Substitutions in a minibinder against a CHRD domain-containing protein

The target, a CHRD domain-containing protein from a Gemmatimonadota bacterium: MRTALLTATLAGLALVAPAAAQTPSQPTPRKRVPNQPAPRRSGPHEVFVAVLSGAYEVPAVETHATGTGELTWTGTELRYQVHVESIRDVTGAYVHIGRAGAAAPAVADLFEGVKAGPVSGLLARGTLTRAQLHETTVARLLRALRDDNAYVTVHTLARRGGALRGQLRVQPIMASR

The starting binder, 69 residues long: MKLKLTKEQKKRFIRFFKQQGKDHKKLHKKRLKQMKKNGASKKEIQQAKRAHKYFQKFIQKQIKEGKKA

Computed backbone of the complex, before any changes:
Amino acid sequence: MRTALLTATLAGLALVAPAAAQTPSQPTPRKRVPNQPAPRRSGPHEVFVAVLSGAYEVPAVETHATGTGELTWTGTELRYQVHVESIRDVTGAYVHIGRAGAAAPAVADLFEGVKAGPVSGLLARGTLTRAQLHETTVARLLRALRDDNAYVTVHTLARRGGALRGQLRVQPIMASR
Amino acid sequence: MKLKLTKEQKKRFIRFFKQQGKDHKKLHKKRLKQMKKNGASKKEIQQAKRAHKYFQKFIQKQIKEGKKA
């Protein structure tokens, strides 16, 4: 349903505001402070968001399924969330290093297993560990993310080569408290 | 309960999806050009066009929902 995908995307976007949207260092009223939800650890987060669609697959996949992938660099960890909607029989979700339209092997596992039947909402979340990385490091992946050189895929039993894909795009860093 | 958005959150959400739509239009144009140059079948070209159509409809839906939130 649209509400779950909207909520997930907005949560990511709310943590990262464009510089213009922040109106930074303006002598603004306290109530106009850019959406700084209660941050636990000070410091800027780098957020990378992918809109997942069959339209981004190579070759294109005609599907109503959609999703979002979000990777967040906290300064010490890469955290991730994957949300999906109108999809079923999910078998995996991965990060790849490559340009839009390219085909590259996965370098990180975000989800592995089988979620049989319909899936709507949160598919996976966590902090990337060394065990989830393949032939890469967090440092290399972060460099790729900053260079628009990484994408997310979601795979299903019906589309083992990938049902959804989206390029991870850096979002502007907002001032943190 | 429904999530309420601030004006700033609405602007960022809408801008994000508008940019996704623009980026995909560029990708789609390049993809079609390459497919035709490489002799892609009529069926393959139509599949790519329909996938693009679904994506643009999804983008417009997200923009509309962002304005309502």
């Amino acid at each position: 349903m649209r509400t779950a995908l909207l909520t997930a995307t907005l949560a990511g976007l709310a943590l990262v505001a464009p510089a213009a949207a922040q109106t930074p260092s303006q002598p603004t009223p306290r109530k106009r402070v850019p959406n700084q939800p209660a941050p636990r650890r000070s410091g800027p987060h780098e957020v990378f968001v992918a809109v997942l669609s069959g339209a981004y697959e190579v070759p294109a996949v005609e599907t109503h399924a959609t999703g979002t992938g979000e990777l967040t660099w906290t300064g010490t960890e890469l955290r991730y969330q994957v949300h999906v909607e109108s999809i079923r029989d999910v078998t995996g979700a991965y990060v790849h290093i490559g340009r839009a339209g390219a085909a590259a092997p996965a370098v990180a596992d975000l989800f592995e297993g089988v979620k049989a039947g319909p899936v709507s909402g949160l598919l996976a979340r966590g902090t990337l560990t060394r065990a989830q990385l393949h032939e890469t490091t967090v440092a290399r992946l972060l460099r790729a993310l900053r260079d628009d050189n990484a994408y997310v895929t979601v795979h299903t039993l019906a589309r083992r080569g990938g049902a959804l894909r989206g390029q991870l795009r850096v979002q502007p860093i907002m001032a943190s408290r | 309960m429904k999530l309420k958005l601030t004006k700033e959150q609405k602007k960022r959400f809408i801008r994000f999806f508008k940019q996704q739509g623009k980026d995909h239009k560029k990708l789609h144009k390049k993809r079609l050009k390459q497919m035709k140059k490489n002799g892609a079948s009529k069926k393959e070209i139509q599949q790519a066009k329909r996938a693009h159509k679904y994506f643009q409809k999804f983008i417009q839906k997200q923009i509309k929902e962002g304005k309502k939130a």

The binder's two helices lie across a site with a hydrophobic side and a more polar one. The first is formed by the target's helical L6, T9, L10 and L13 and its strand residues V49 and V51. The second runs from S53 through A55 and Y56 into a loop carrying E57, E62 and H64. All structures here are computed, and every gain, loss or tie is likewise an estimate with no measurement behind it. Each round alters the parent, meaning the best design so far.

Round 1 makes A51→K in the binder's second helix, where the alanine rests against target A55. The variant is predicted to bind much more weakly. It cannot be placed on the target with confidence, so its contacts are unknown, but a long, charged lysine probably overfills the space a methyl group occupied.

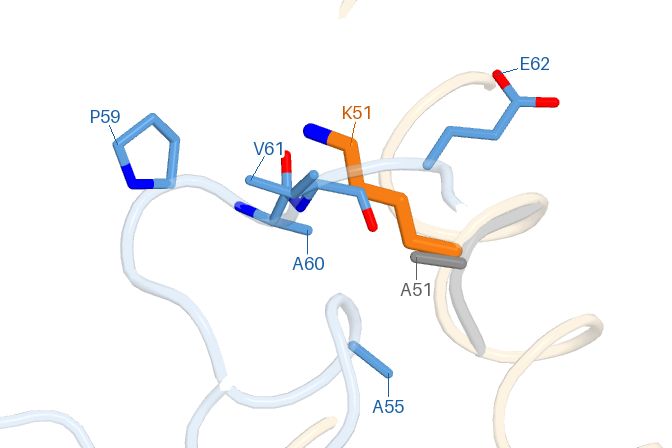
A51→K is overlaid on the parent's pose near target A55 and P59 to E62, with the old side chain gray, the new one orange and target residues blue. In every panel, a dashed line is a polar contact in that particular model; a bond that most other predictions lack is treated as absent in the text.

Round 2 tries F16→K in the first helix, replacing a ring that touches target T9, V49, V51 and Q171. This is predicted to weaken binding greatly, and again no reliable pose emerges. The likely cost is losing aromatic packing and bringing a charge onto a largely nonpolar patch.

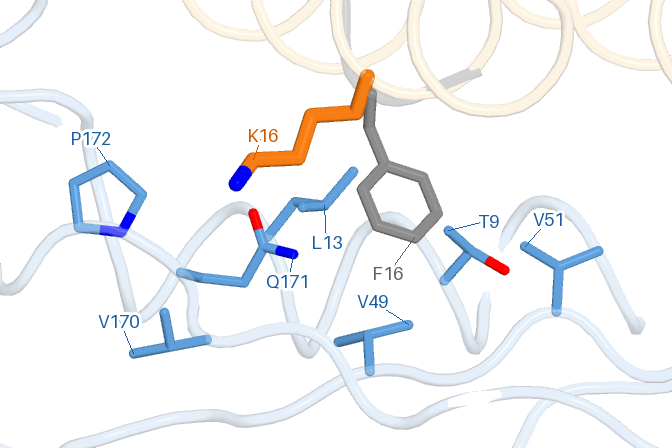
F16→K is overlaid on the parent's pose near target T9, V49, V51 and Q171.

In round 3, H24→A shortens a first-helix residue that lies against target A55 and Y56. The variant is predicted to bind more tightly and becomes the parent. The alanine only grazes Y56, while binder Q9 gains a contact with target A14. Perhaps the histidine was crowded, or was partly buried without a hydrogen-bonding partner.

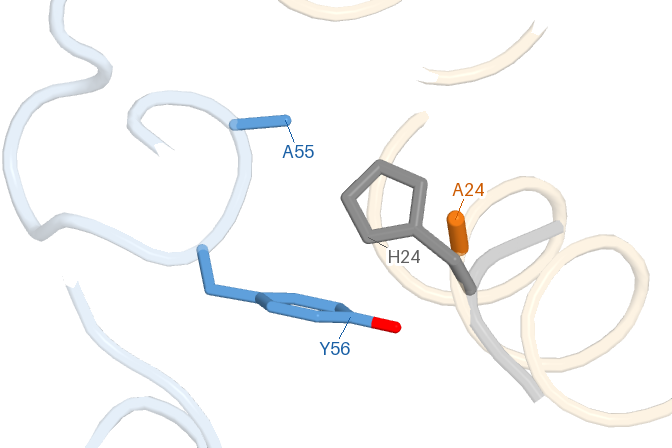
H24→A is shown beside target A55 and Y56.

Round 4 pairs L32→I with E65→M. Binder L32, in the first helix, has no lasting contact with the target, and E65, in the second, just brushes target R2 and L6. Together they are predicted to weaken binding, so the parent stays. I32 remains out of contact, while M65 settles against R2 and L6. Removing a negative charge near R2 could matter, as could isoleucine's poorer fit to a helix, but the effects cannot be separated.

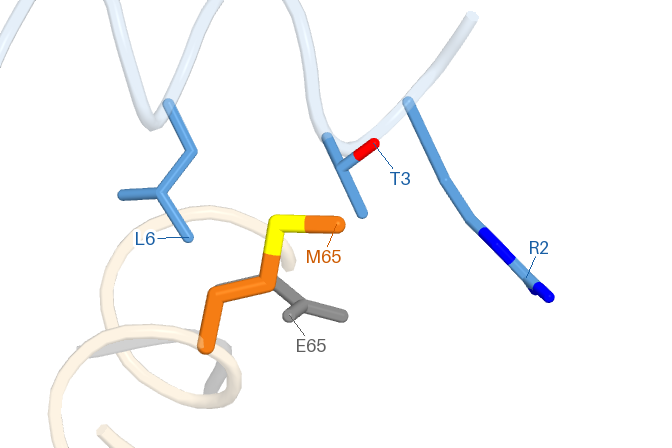
E65→M is shown with target R2, T3 and L6.

Round 5 puts A51→P at the binder position facing target A55. The design is predicted to bind more weakly. Proline keeps that contact and adds target A60, V61 and E62, while binder Y54 loses target T63. Proline can distort a helix, and taken with the lysine result, this suggests a snug spot suited to a small, helix-friendly residue.

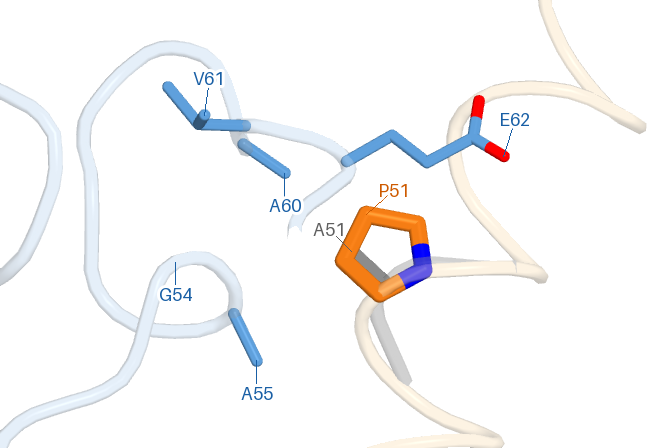
A51→P is shown with target A55, A60, V61 and E62.

Round 6 combines F16→R and F17→Y in the first helix. In the parent, F16 covers target L13, V49, V51 and Q171, and F17 meets target T9 and V51. The pair is predicted to weaken binding severely, leaving no trustworthy pose. A charge at position 16 is a plausible cause, given round 2, though the tyrosine's share is unknown.

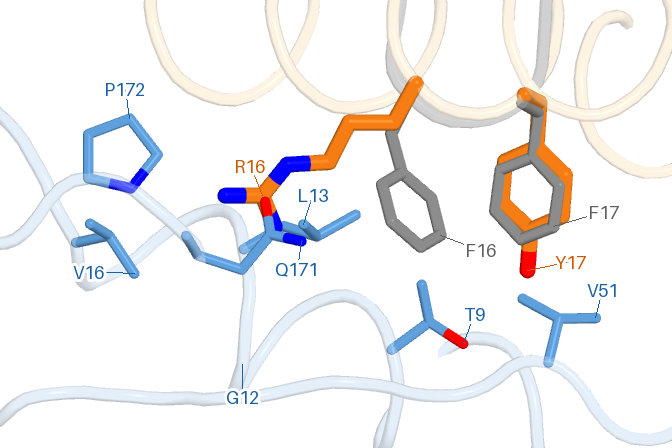
F16→R and F17→Y are overlaid on the parent's pose near target T9, L13, V51 and Q171.

In round 7, F13→Y adds a hydroxyl to the first-helix ring nestled among target L6, T9 and L10. This variant is predicted to bind more weakly. The tyrosine keeps those neighbors and also reaches target L13, but makes no hydrogen bond to the target. Its hydroxyl may give up water for little return among the leucines.

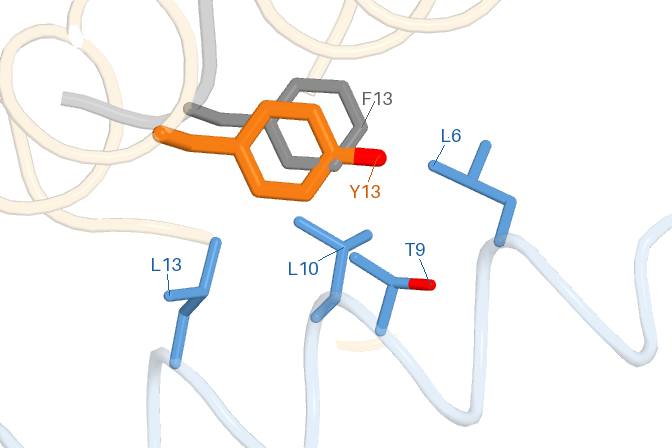
F13→Y is shown among target L6, T9, L10 and L13.

Round 8 brings A24→L and R31→E into the first helix. A24 grazes target Y56, while R31 hydrogen-bonds to the backbone of target A55 and E57 and touches A60. The result is predicted to bind far more weakly, with no dependable pose. Glutamate cannot donate hydrogen bonds to backbone carbonyls, and leucine restores bulk at position 24, so either could be responsible.

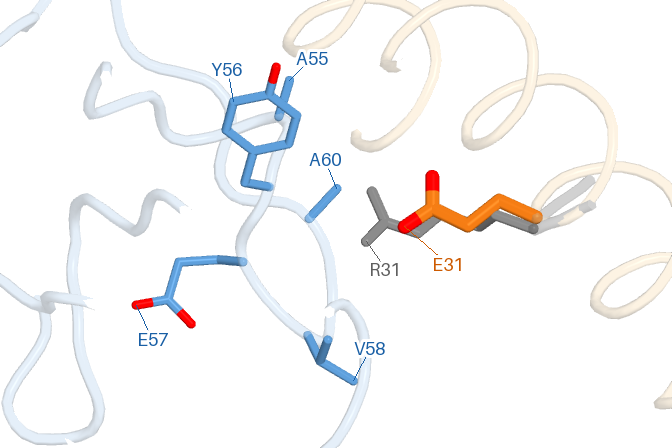
R31→E is overlaid on the parent's pose near target A55, Y56, E57 and A60.

Round 9 makes K11→R and F55→H. Binder K11, in the first helix, has no persistent target contact, whereas F55, in the second, sits against target V51, S53, A55 and Y56. The pair is predicted to strengthen binding greatly, and both pass into the new parent. R11 also stays out of contact. H55 lets go of V51, keeps the other neighbors and hydrogen-bonds to S53 and Y56. A ring that can both pack and pair with polar groups seems to suit this spot, although neither substitution is tested alone.

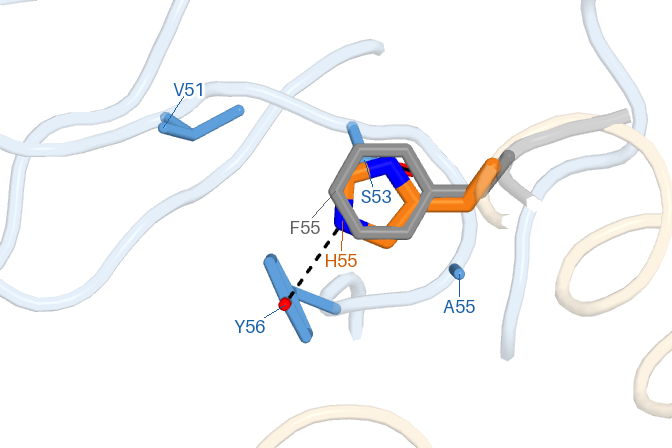
F55→H is shown with target V51, S53, A55 and Y56.

Round 10 tests R12→Y at a first-helix position touching target M174. The variant is predicted to bind about as tightly as the parent, which is retained. The tyrosine hydrogen-bonds to target Q171 and lies against P172 and M174. However, the binder shifts, so that its F16 loses target V49 and its F17 and F58 lose target V51. The gains and losses may cancel.

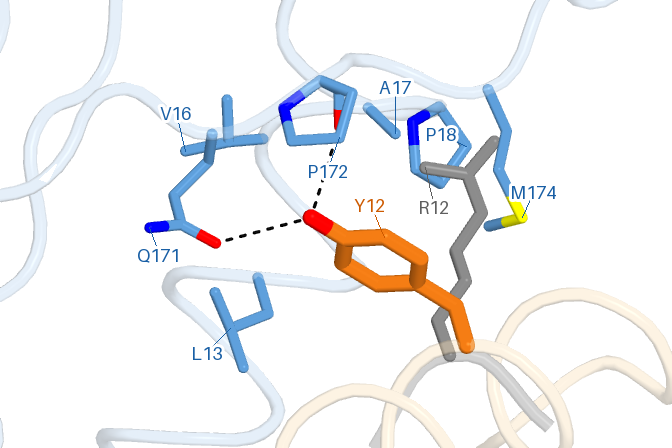
R12→Y is shown with target Q171, P172 and M174.

Round 11 couples R31→Q with H55→F. Binder R31 hydrogen-bonds to the backbone of target A55 and E57, and H55 to target S53 and Y56. This combination is predicted to weaken binding. Q31 preserves the backbone bonds, while F55 regains target V51 but cannot make histidine's hydrogen bonds. Elsewhere, binder Q20 gains a hydrogen bond to Y56 and binder F58 loses V51. The result fits a preference for histidine at 55, but losing arginine's charge may also contribute.

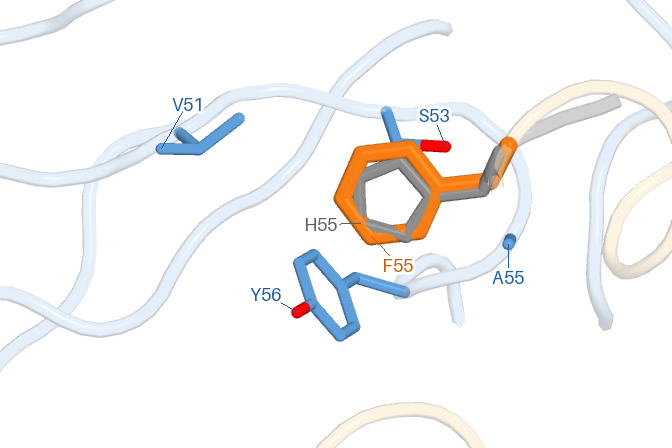
H55→F is shown with target V51, S53, A55 and Y56.

In round 12, L27→F enlarges a first-helix residue resting on target Y56. It is predicted to strengthen binding and is carried forward. The ring holds Y56 and extends to target loop residues A100 and G101, while binder A24 loses touch with Y56. Phenylalanine probably covers nonpolar surface beyond leucine's reach.

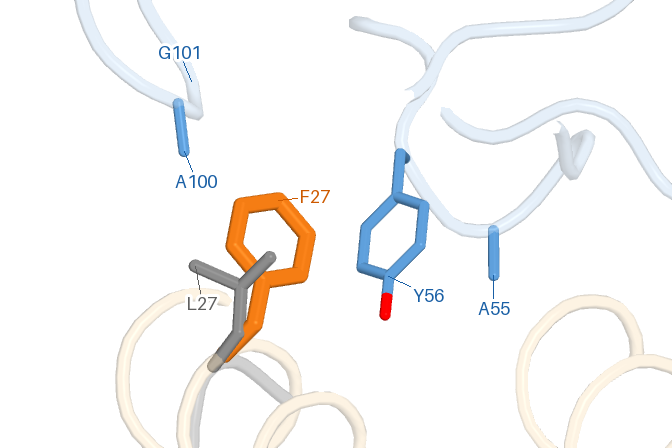
L27→F is shown with target Y56, A100 and G101.

Round 13 makes R15→N and R50→Q. Binder R15, in the first helix, has no regular target contact, while R50, in the second, forms a salt bridge with target E62. Predicted binding is essentially unchanged, and the parent stands. N15 stays out of contact and Q50 still touches E62, but the salt bridge goes, as does binder Y54's hydrogen bond to E62. Those bonds may be worth little in competition with water, unless N15 offsets their loss.

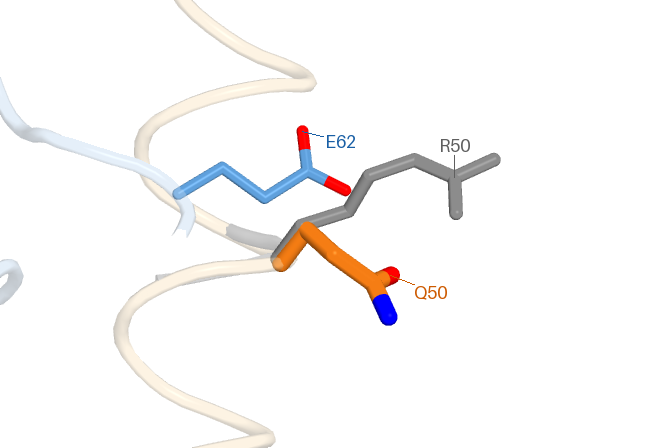
R50→Q is shown beside target E62.

Round 14 tries R31→K alone, at the binder residue bonded to the backbone of target A55 and E57. The variant is predicted to bind much more weakly. It adopts a different pose, with the lysine against target E62, T63 and H64. Positive charge alone appears insufficient. Arginine's broad, flat tip can probably bridge the backbone groups better than a single amine, and glutamine's amide reaches both as well.

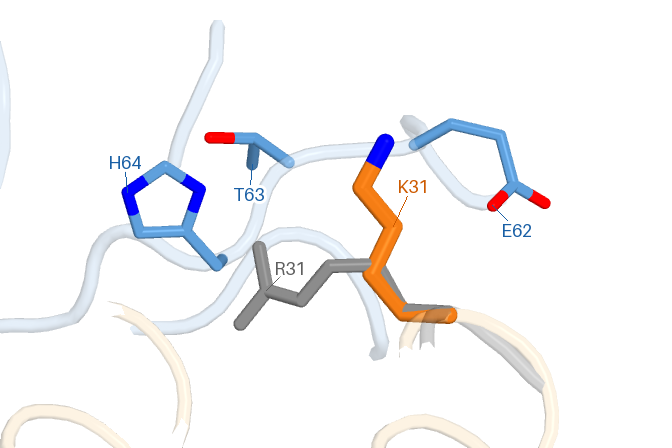
R31→K is shown with target E62, T63 and H64, the old binder overlaid on the new pose.

Round 15 makes F17→W, enlarging the binder ring that meets target T9 and V51. The design is predicted to bind about equally well, so the parent is kept. Tryptophan holds only V51, and as the pose shifts, binder F13 loses target T9 and binder F58 loses target L5. The larger ring seems to be accommodated without any net benefit.

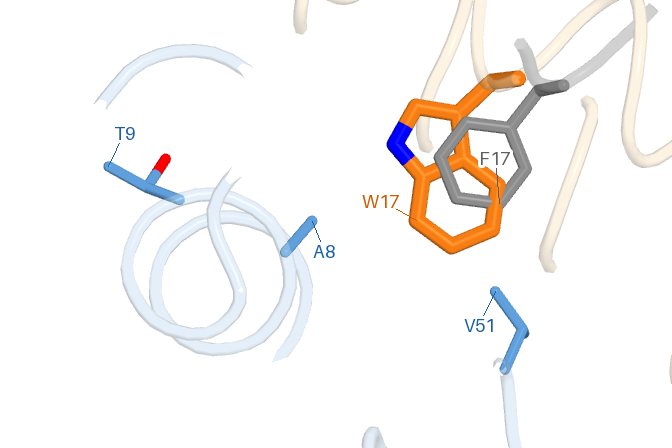
F17→W is shown with target A8, T9 and V51.

The best design overall is the round 12 variant, carrying K11→R, H24→A, L27→F and F55→H. It is predicted to bind much more tightly than the starting binder, and its interface is modelled with confidence.

Its sequence is: MKLKLTKEQKRRFIRFFKQQGKDAKKFHKKRLKQMKKNGASKKEIQQAKRAHKYHQKFIQKQIKEGKKA

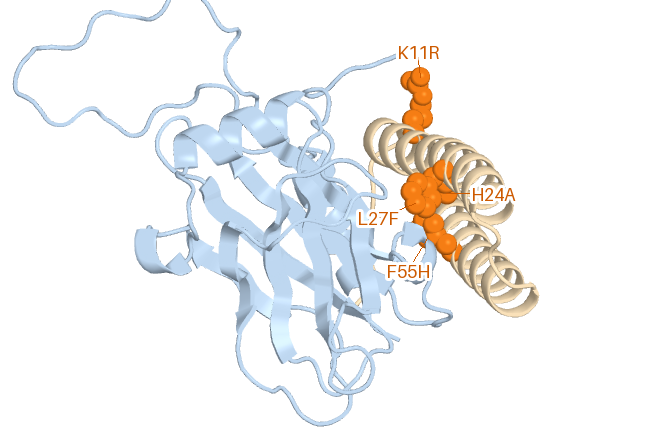
The final complex is shown with the target pale blue, the binder pale orange and the side chains that differ from the start as orange spheres.

On the target's hydrophobic side, the predictions favor phenylalanine at binder positions 13 and 16, against the helical leucines and V49 and V51. Position 17 accepts phenylalanine or tryptophan. Around target A55 and Y56, they favor alanine at binder positions 24 and 51, phenylalanine at 27 to reach target A100 and G101, and arginine at 31 to hold the target backbone. Histidine at 55, bonding to target S53 and Y56, also looks favorable, though that evidence comes from paired substitutions.

The predictions argue against a hydroxyl on the ring at 13, a positive charge at 16, lysine at 31, and lysine or proline at 51. Positions 12 and 50 appear more forgiving. Added contacts alone are a poor guide here, and the modelled gains seem to come from matching each side chain's size and polarity to the surface it faces.